A lone histidine sits among the acidic loops and hydrophobic helices and strands of one site on the toluene tolerance protein from Colwelliaceae. That protein was the target for a nanobody, mutated step by step, with each design built on the best so far, called the template. All structures and outcomes here were computed, and no affinity was measured.

Target sequence: MRTAFFLLLSVFSLSLAAQPTLTPKEVISQTGDKLFSRIAASQTELQKFPELMRNIVEEELMPAVDYRYAAFKILGKHVRKASKEQRIKFVNSMKHYLVRTYATALNQYKDQKVSYGQSKLSNSGKLASVDALISENGKPDIHLTFQMRQNRETGQWKAYDMIVEGISLLSSKQSEFNTRINKYGLDQVTIELAALNK

Starting nanobody, numbered sequentially along the chain: DVQLVESGGGLVQPGGSLRLSCAASGDTISLYIMGWYRQAPGKQRELVATIYPNGSTDYADSVKGRFTISRDNAKNTVYLQMNSLRPEDTAVYYCNARFVSPGLQTSDYWGQGTLVTVSS

Structure prediction before any mutation:
Amino acid sequence: MRTAFFLLLSVFSLSLAAQPTLTPKEVISQTGDKLFSRIAASQTELQKFPELMRNIVEEELMPAVDYRYAAFKILGKHVRKASKEQRIKFVNSMKHYLVRTYATALNQYKDQKVSYGQSKLSNSGKLASVDALISENGKPDIHLTFQMRQNRETGQWKAYDMIVEGISLLSSKQSEFNTRINKYGLDQVTIELAALNK
Amino acid sequence: DVQLVESGGGLVQPGGSLRLSCAASGDTISLYIMGWYRQAPGKQRELVATIYPNGSTDYADSVKGRFTISRDNAKNTVYLQMNSLRPEDTAVYYCNARFVSPGLQTSDYWGQGTLVTVSS
Repeated sequence: MRTAFFLLLSVFSLSLAAQPTLTPKEVISQTGDKLFSRIAASQTELQKFPELMRNIVEEELMPAVDYRYAAFKILGKHVRKASKEQRIKFVNSMKHYLVRTYATALNQYKDQKVSYGQSKLSNSGKLASVDALISENGKPDIHLTFQMRQNRETGQWKAYDMIVEGISLLSSKQSEFNTRINKYGLDQVTIELAALNK
Repeated sequence: DVQLVESGGGLVQPGGSLRLSCAASGDTISLYIMGWYRQAPGKQRELVATIYPNGSTDYADSVKGRFTISRDNAKNTVYLQMNSLRPEDTAVYYCNARFVSPGLQTSDYWGQGTLVTVSS
């Protein structure tokens, strides 16, 4: 009887169990829970080195954000006019801008509660929304809706928009960037985006 | 950054009316959640009225039917119409602007306040 035979059976029984794909609501809630738990555990280091929040955001938050899709929606009509290289540069600049922006916001601690409500699937099953509520004592509740998109190859859900009290942040950013690209050109706006919040 | 300046406070008799204004500068308020708060002497600041970017409104129970919040985006201004005033409405009234960032963090901006006194 050879030890190698039992090892092969053990490896086969452990190695290939697929994890269930998280639902849209689970993506949002578990991302939030992990993010704030890591921030809480890192308070001493963050007080000394606030820039470490960028690493936390990139590792814990950005995997749940469909920033490539969001960037293309922001480009809108300019996508077709942009070269492949211009599109890659804009997407990368957008990613880094989002990391810096989220890190700056998260370094401004607030005593807020976030709760998650209903989620809805589109008829195609490829789009979803997840409702959320921000509560702070003595202040009005803020109703949010995350717009989610499923990657067909991985089955993973990612957020590409946030609706704040009926107003799309993606649509607001598309309008802002469209004006700036028309005035200054895509390359200049991409450079400016890369420089923001450095 | 948005800066807020309240005006329109003063002395009024019970049953009277006042209209408060909150003029905003430094940013447009169309995407902000705007609100009126008040603080009576010796009490904590309390929410009075809210107006959301979509135009919906909400009120504290103590002022429902008497107070109306409104906004004029062309003037970048929020109003509080206060009718049927009572002595217990006496307070400093504060305008607030709240913005929600994509990181689910809120930013709050406050005015200096305007005093409303309701007394005989």

## Design 1: T50R

Set against the starting template, T50R was predicted to bind less well. The mutation replaced a small CDR2 threonine with a long, positive arginine. Neither version could be placed reliably on the target, so contacts could not explain the drop, and threonine stayed.

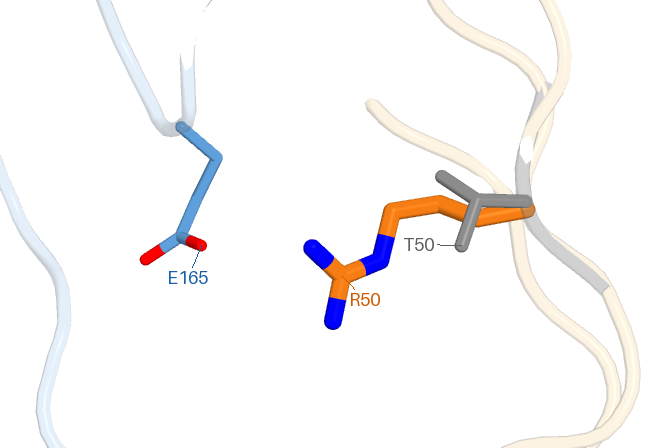
T50R near target E165, with the old binder laid onto the new pose, the old side chain gray, the new one orange and target residues blue. Here and below, any dashes link polar atoms that lie close in one sampled model; the discussion ignores those that don't recur across predictions.

## Design 2: N54M+G103F

N54M+G103F seemed to help predicted binding, and the pair became the template. The nanobody now had a defined position. In CDR3, F103 put an aromatic ring where glycine had no side chain, against the target's helical Y97, L98, T101 and Y102. In CDR2, M54 only grazed target E165, G166 and I167. The ring looked the likelier contributor, but neither mutation was tested alone.

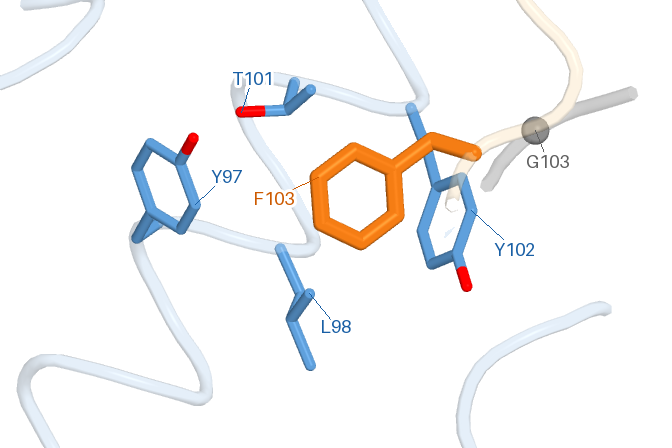
G103F with target Y97, L98, T101 and Y102.

## Design 3: F103L+L104Y

With F103L+L104Y, the modelled binder underperformed the template. Leucine at 103 kept target Y102 and reached L61, but left Y97, L98 and T101. Its CDR3 neighbor, now tyrosine, traded target M162 for V114, I134, L144, F146 and a backbone hydrogen bond to Q112. These additions may not have repaid the lost helix packing.

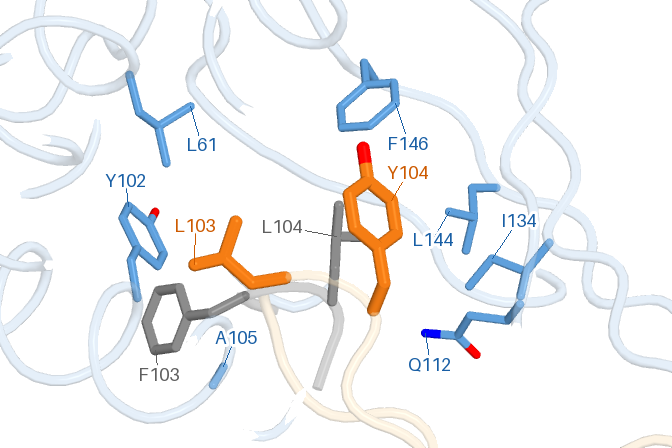
F103L+L104Y among target L61, Y102, Q112, I134, L144 and F146.

## Design 4: P53K+R98D

In this binder, P53K+R98D sharply reduced predicted binding, leaving no reliable placement. In the template, CDR2's P53 lay against target E165 and I167, while CDR3's R98 formed a salt bridge with target E136 and touched K139 and I142. Aspartate may have repelled E136, or losing proline may have loosened CDR2.

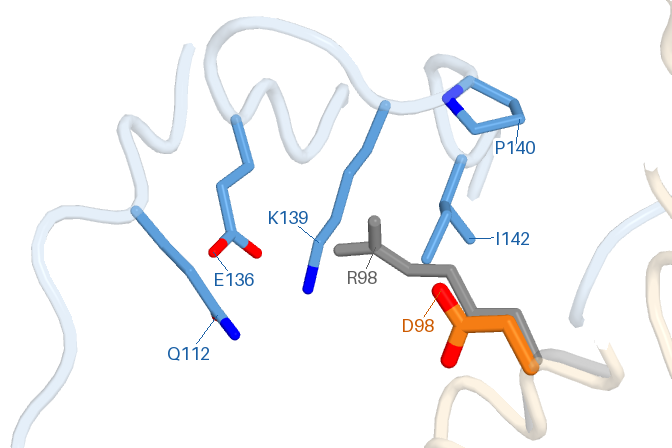
R98D laid onto the earlier pose, near target E136, K139 and I142.

## Design 5: M54R+D108Q

Predicted binding after M54R+D108Q was far weaker, and the complex became uncertain. Neutral glutamine could not preserve the salt bridge from CDR3's D108 to target K139, and arginine put a charge where M54 had brushed target E165, G166 and I167. Either could have been responsible.

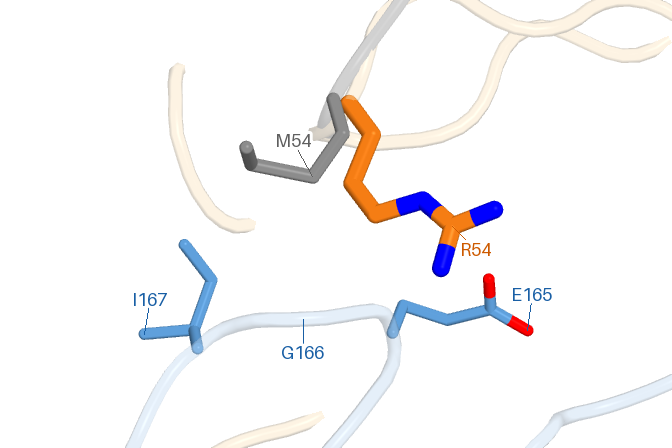
M54R laid onto the earlier pose, beside target E165, G166 and I167.

## Design 6: Y52R

The computed effect of Y52R was favorable for binding. The CDR2 tyrosine had hydrogen-bonded to the backbone of target D141 and rested against E165. Arginine kept both contacts and added packing with D141 and H143, a hydrogen bond to H143 (the lone histidine) and a salt bridge with E165. Its charge and multiple donors apparently suited this acidic edge.

The nanobody also shifted, bringing its F99 and P102 onto target I167 and its F103 onto target L169, while its R98 lost the bridge to target E136. Y52R was carried forward.

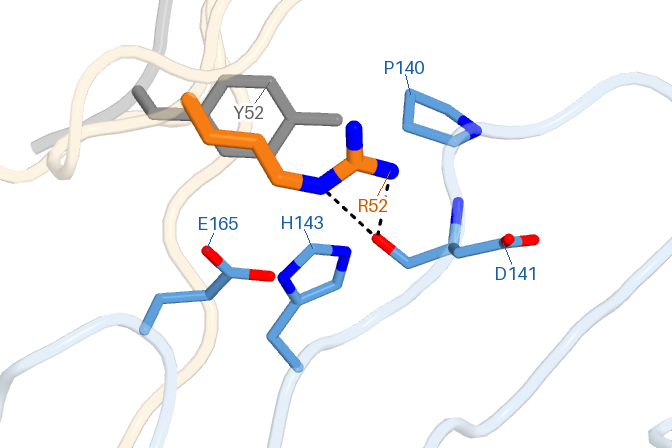
Y52R with target P140, D141, H143 and E165.

## Design 7: R52V

Compared with the new template, R52V was far inferior in predicted binding. No convincing arrangement remained. Short, nonpolar valine could supply neither arginine's hydrogen bonds to target D141 and H143 nor its salt bridge to E165. The position seemed to need reach and a hydrogen bond donor, which tyrosine had also offered.

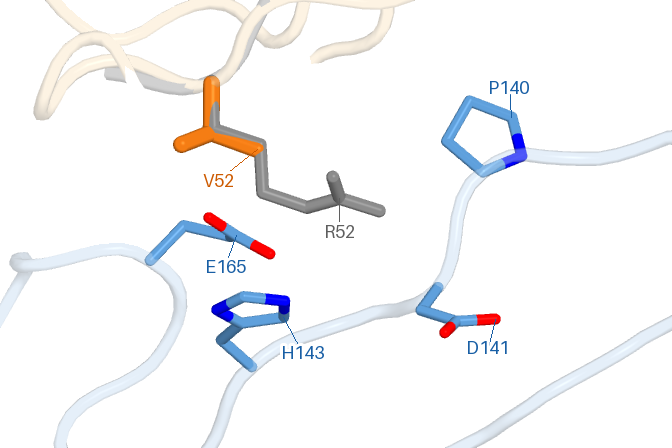
R52V laid onto the earlier pose, facing target P140, D141, H143 and E165.

## Design 8: L31E+S56L

L31E+S56L looked neutral for predicted binding, so the template stood. CDR1 position 31 leaned on target I167 as either leucine or glutamate, and CDR2 position 56 still only skimmed target H143. New contacts from binder L104 and Q105 to target L144 and A105 brought no evident net benefit.

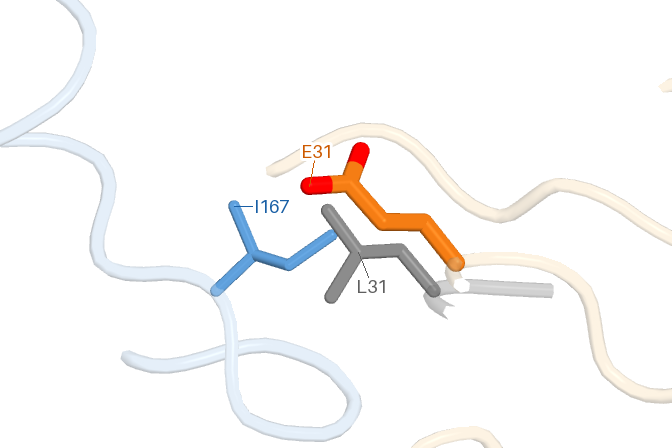
L31E beside target I167.

## Design 9: T50I+Q105I

The T50I+Q105I binder fell short of the template in the predictions. Position 50 still met target P140, and CDR3's I105 settled against target A105 and L106, where glutamine had made only glancing helix contacts. But the nanobody moved, and its R52 lost the hydrogen bond to target D141. That rearrangement may have cost more than the added packing returned.

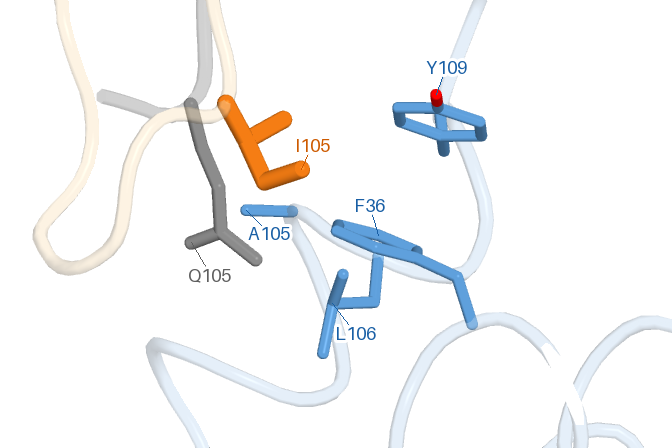
Q105I with target F36, A105, L106 and Y109, the old binder laid onto the new pose.

## Design 10: R52P+F103L

R52P+F103L greatly reduced modelled binding, and the nanobody had no dependable position. Proline could not reproduce arginine's bonds to target D141, H143 and E165. Leucine replaced the ring that had spanned target Y97, L98, T101, Y102, L169 and K173. Two extensive sets of contacts were disturbed together, so their shares of the loss were unclear.

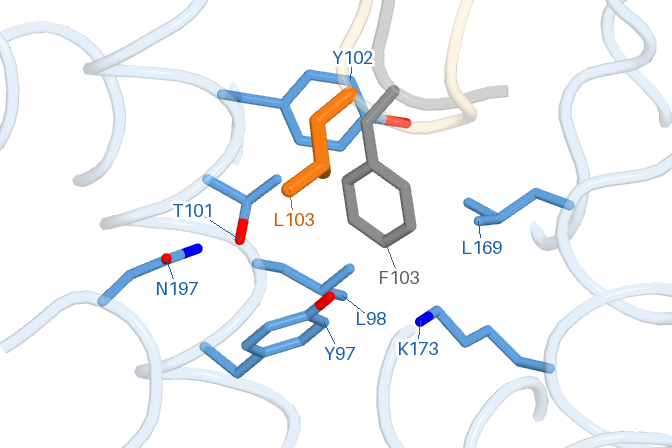
F103L laid onto the earlier pose, among target Y97, L98, T101, Y102, L169 and K173.

## Design 11: M54S+S101L

Binding after M54S+S101L was predicted to be much weaker, with no trustworthy complex. Binder M54 had rested on target G166, and CDR3's S101 had scarcely reached target V164. Such sparse contacts did not explain so large a loss, though a bulkier leucine might have reshaped CDR3.

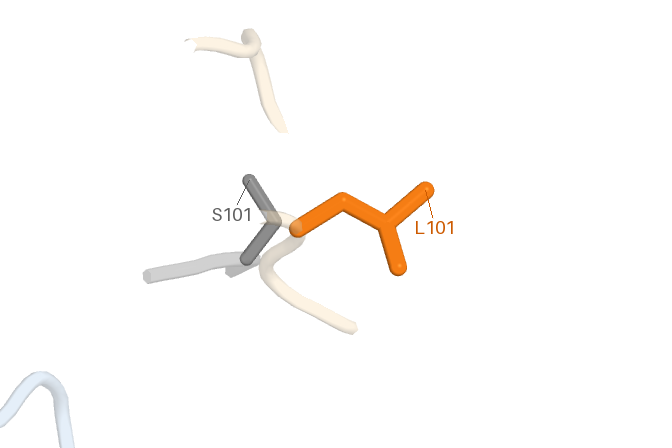
S101L laid onto the earlier pose, with no target residue close enough to draw.

## Design 12: F99G

The effect of F99G was unfavorable for predicted binding. Removing this CDR3 ring ended its contact with target I167. Binder P102 also left I167, and binder R52 lost its hydrogen bond to target H143, although binder R98 regained its salt bridge. The ring probably both covered I167 and steadied the loop, which flexible glycine would do poorly.

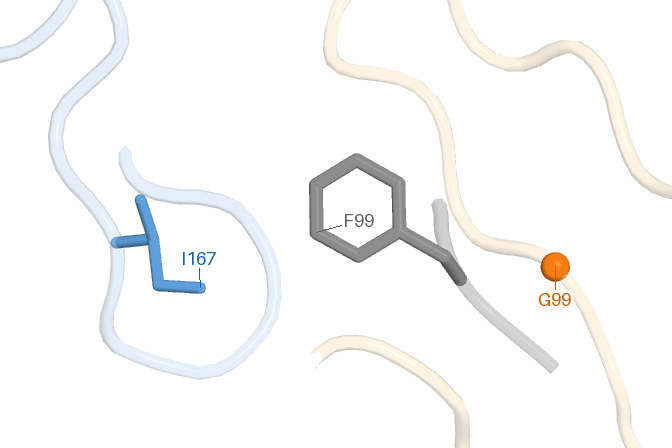
F99G beside target I167.

## Design 13: F103L+L104S

Set beside the template, F103L+L104S showed inferior computed binding. L103 reached only target Y102 and L106. S104 made a backbone hydrogen bond to target Q112 but gave up leucine's hydrophobic partners, target I134, M162 and V164, and the nanobody shifted. Two smaller side chains likely covered this greasy surface less well.

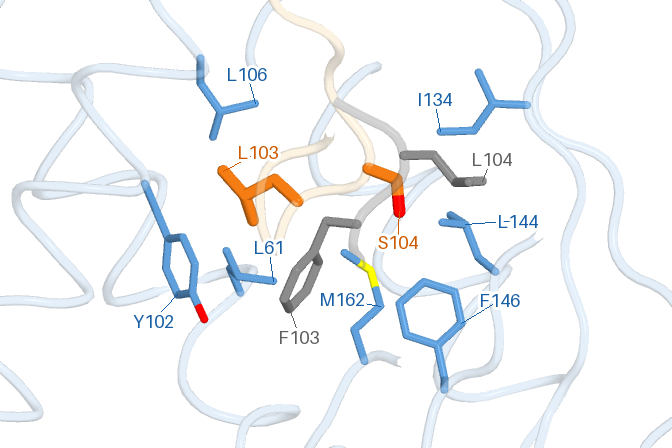
F103L+L104S with target Y102, L106, I134 and M162, the old binder laid onto the new pose.

## Design 14: S56D

S56D seemed to leave predicted binding about the same and was not kept. Aspartate, like serine, made only faint contact with target H143. Together with the earlier leucine, this suggested a peripheral position with little chemical preference.

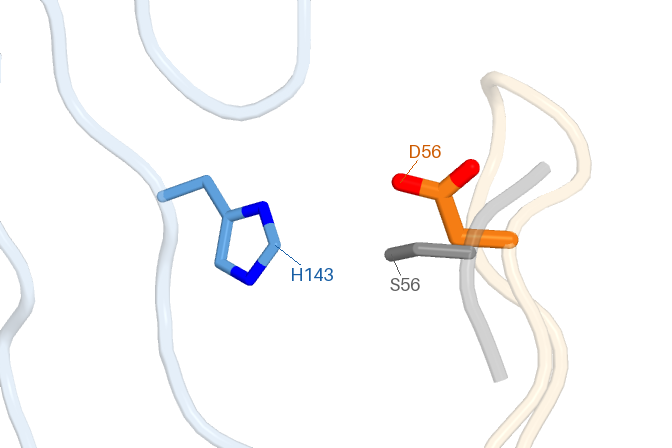
S56D near target H143.

## Design 15: P53H+V100I

With P53H+V100I, the modelled binder performed far below the template and could not be positioned with confidence. Binder P53 had lain against target E165, and CDR3's V100 against target I142 and V164. Isoleucine may have crowded a snug fit, or histidine may have cost CDR2 its rigidity.

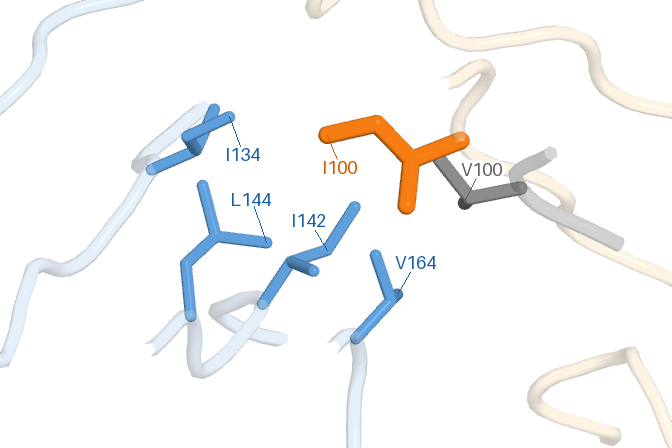
V100I with target I134, I142, L144 and V164.

## Design 16: S107Y

In this binder, S107Y boosted predicted binding and joined the template. Neither serine nor tyrosine at this CDR3 position held a steady target contact, so direct packing did not explain the gain. Nearby, binder L104 picked up target L144 and binder Q105 settled onto target A105. Tyrosine may have influenced the loop's shape, though those same contacts had appeared without benefit in design 8.

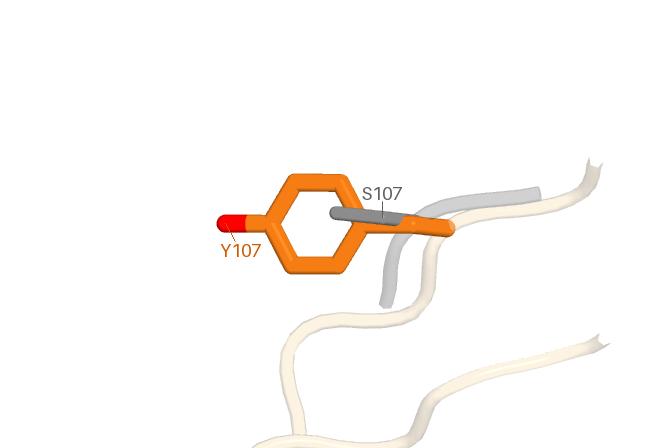
S107Y, with no target residue close enough to draw.

## Design 17: R98L+T106K

Predicted binding after R98L+T106K was stronger, and both mutations were kept. L98 made no lasting target contact but removed a positive charge from beside target K139. In CDR3, T106 had only brushed target Q108, Y109 and I142, whereas lysine lay along Q108 and Y109 and made a backbone hydrogen bond to Q108. Binder Q105 also gained a hydrogen bond to target Q108. Less repulsion, a closer fit or both could have helped.

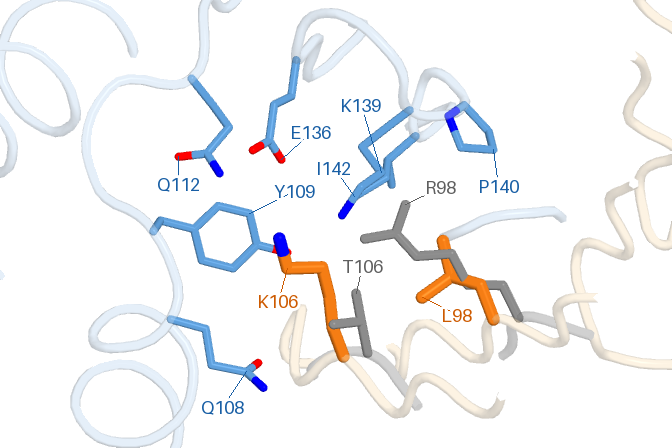
R98L+T106K with target Q108, Y109, E136, K139 and I142.

## Design 18: V100F

The modelled effect of V100F was unfavorable for binding. Phenylalanine kept target I142 but lost V164, and binder R52 and P53 lost packing with target H143 and E165. Target K139 gained a salt bridge with binder D108 but also came near the positive binder K106. The ring was probably too bulky for the space valine had filled.

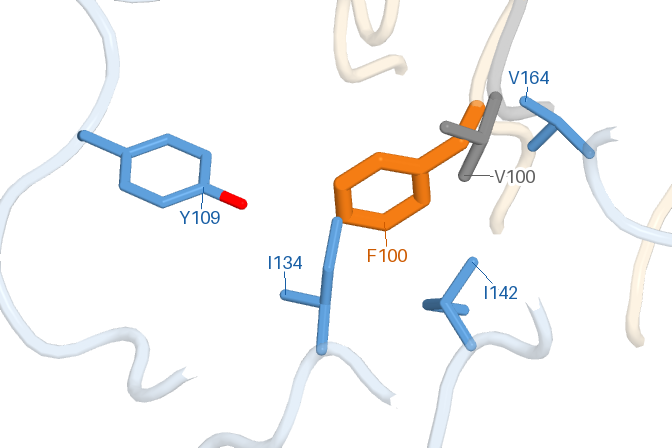
V100F with target Y109, I134, I142 and V164.

## What the target favored

The best overall was design 17, carrying Y52R+N54M+R98L+G103F+T106K+S107Y. It was predicted to bind far better than the start, through a confidently modelled interface.

Its sequence: DVQLVESGGGLVQPGGSLRLSCAASGDTISLYIMGWYRQAPGKQRELVATIRPMGSTDYADSVKGRFTISRDNAKNTVYLQMNSLRPEDTAVYYCNALFVSPFLQKYDYWGQGTLVTVSS

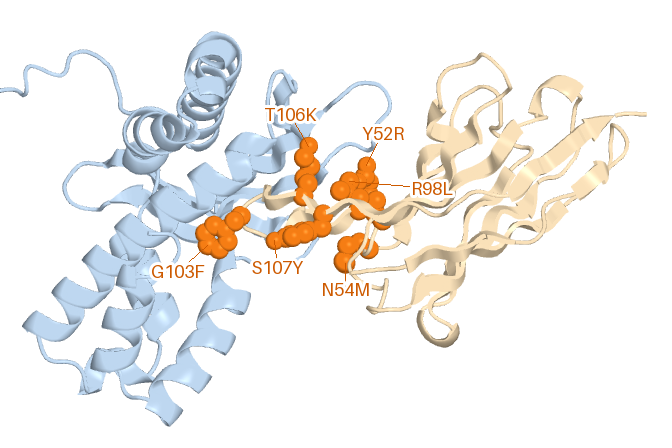
The whole final complex, with the target pale blue, the binder pale orange and the side chains that differ from the start as orange spheres.

The predictions favored a hydrophobic CDR3 core: phenylalanine at 99 on target I167, compact valine at 100 on target I142 and V164, an aromatic ring at 103 against the helices around target Y102, and leucine at 104 on target I134, L144, M162 and V164. Beside it, the long polar Q105 and K106 hydrogen-bonded to target Q108. In CDR2, arginine did best at 52, engaging target D141, H143 and E165. Tyrosine at 107 helped without steady contact, and an uncharged residue at 98 avoided a like charge near target K139. The evidence for positions 98 and 103 through 106 came only from paired mutations.

Binder positions 31 and 56 tolerated the changes tried. The predictions argued against a short nonpolar residue at 52, glycine at 99 and a large ring at 100, and, less certainly, against replacing P53 or shrinking F103.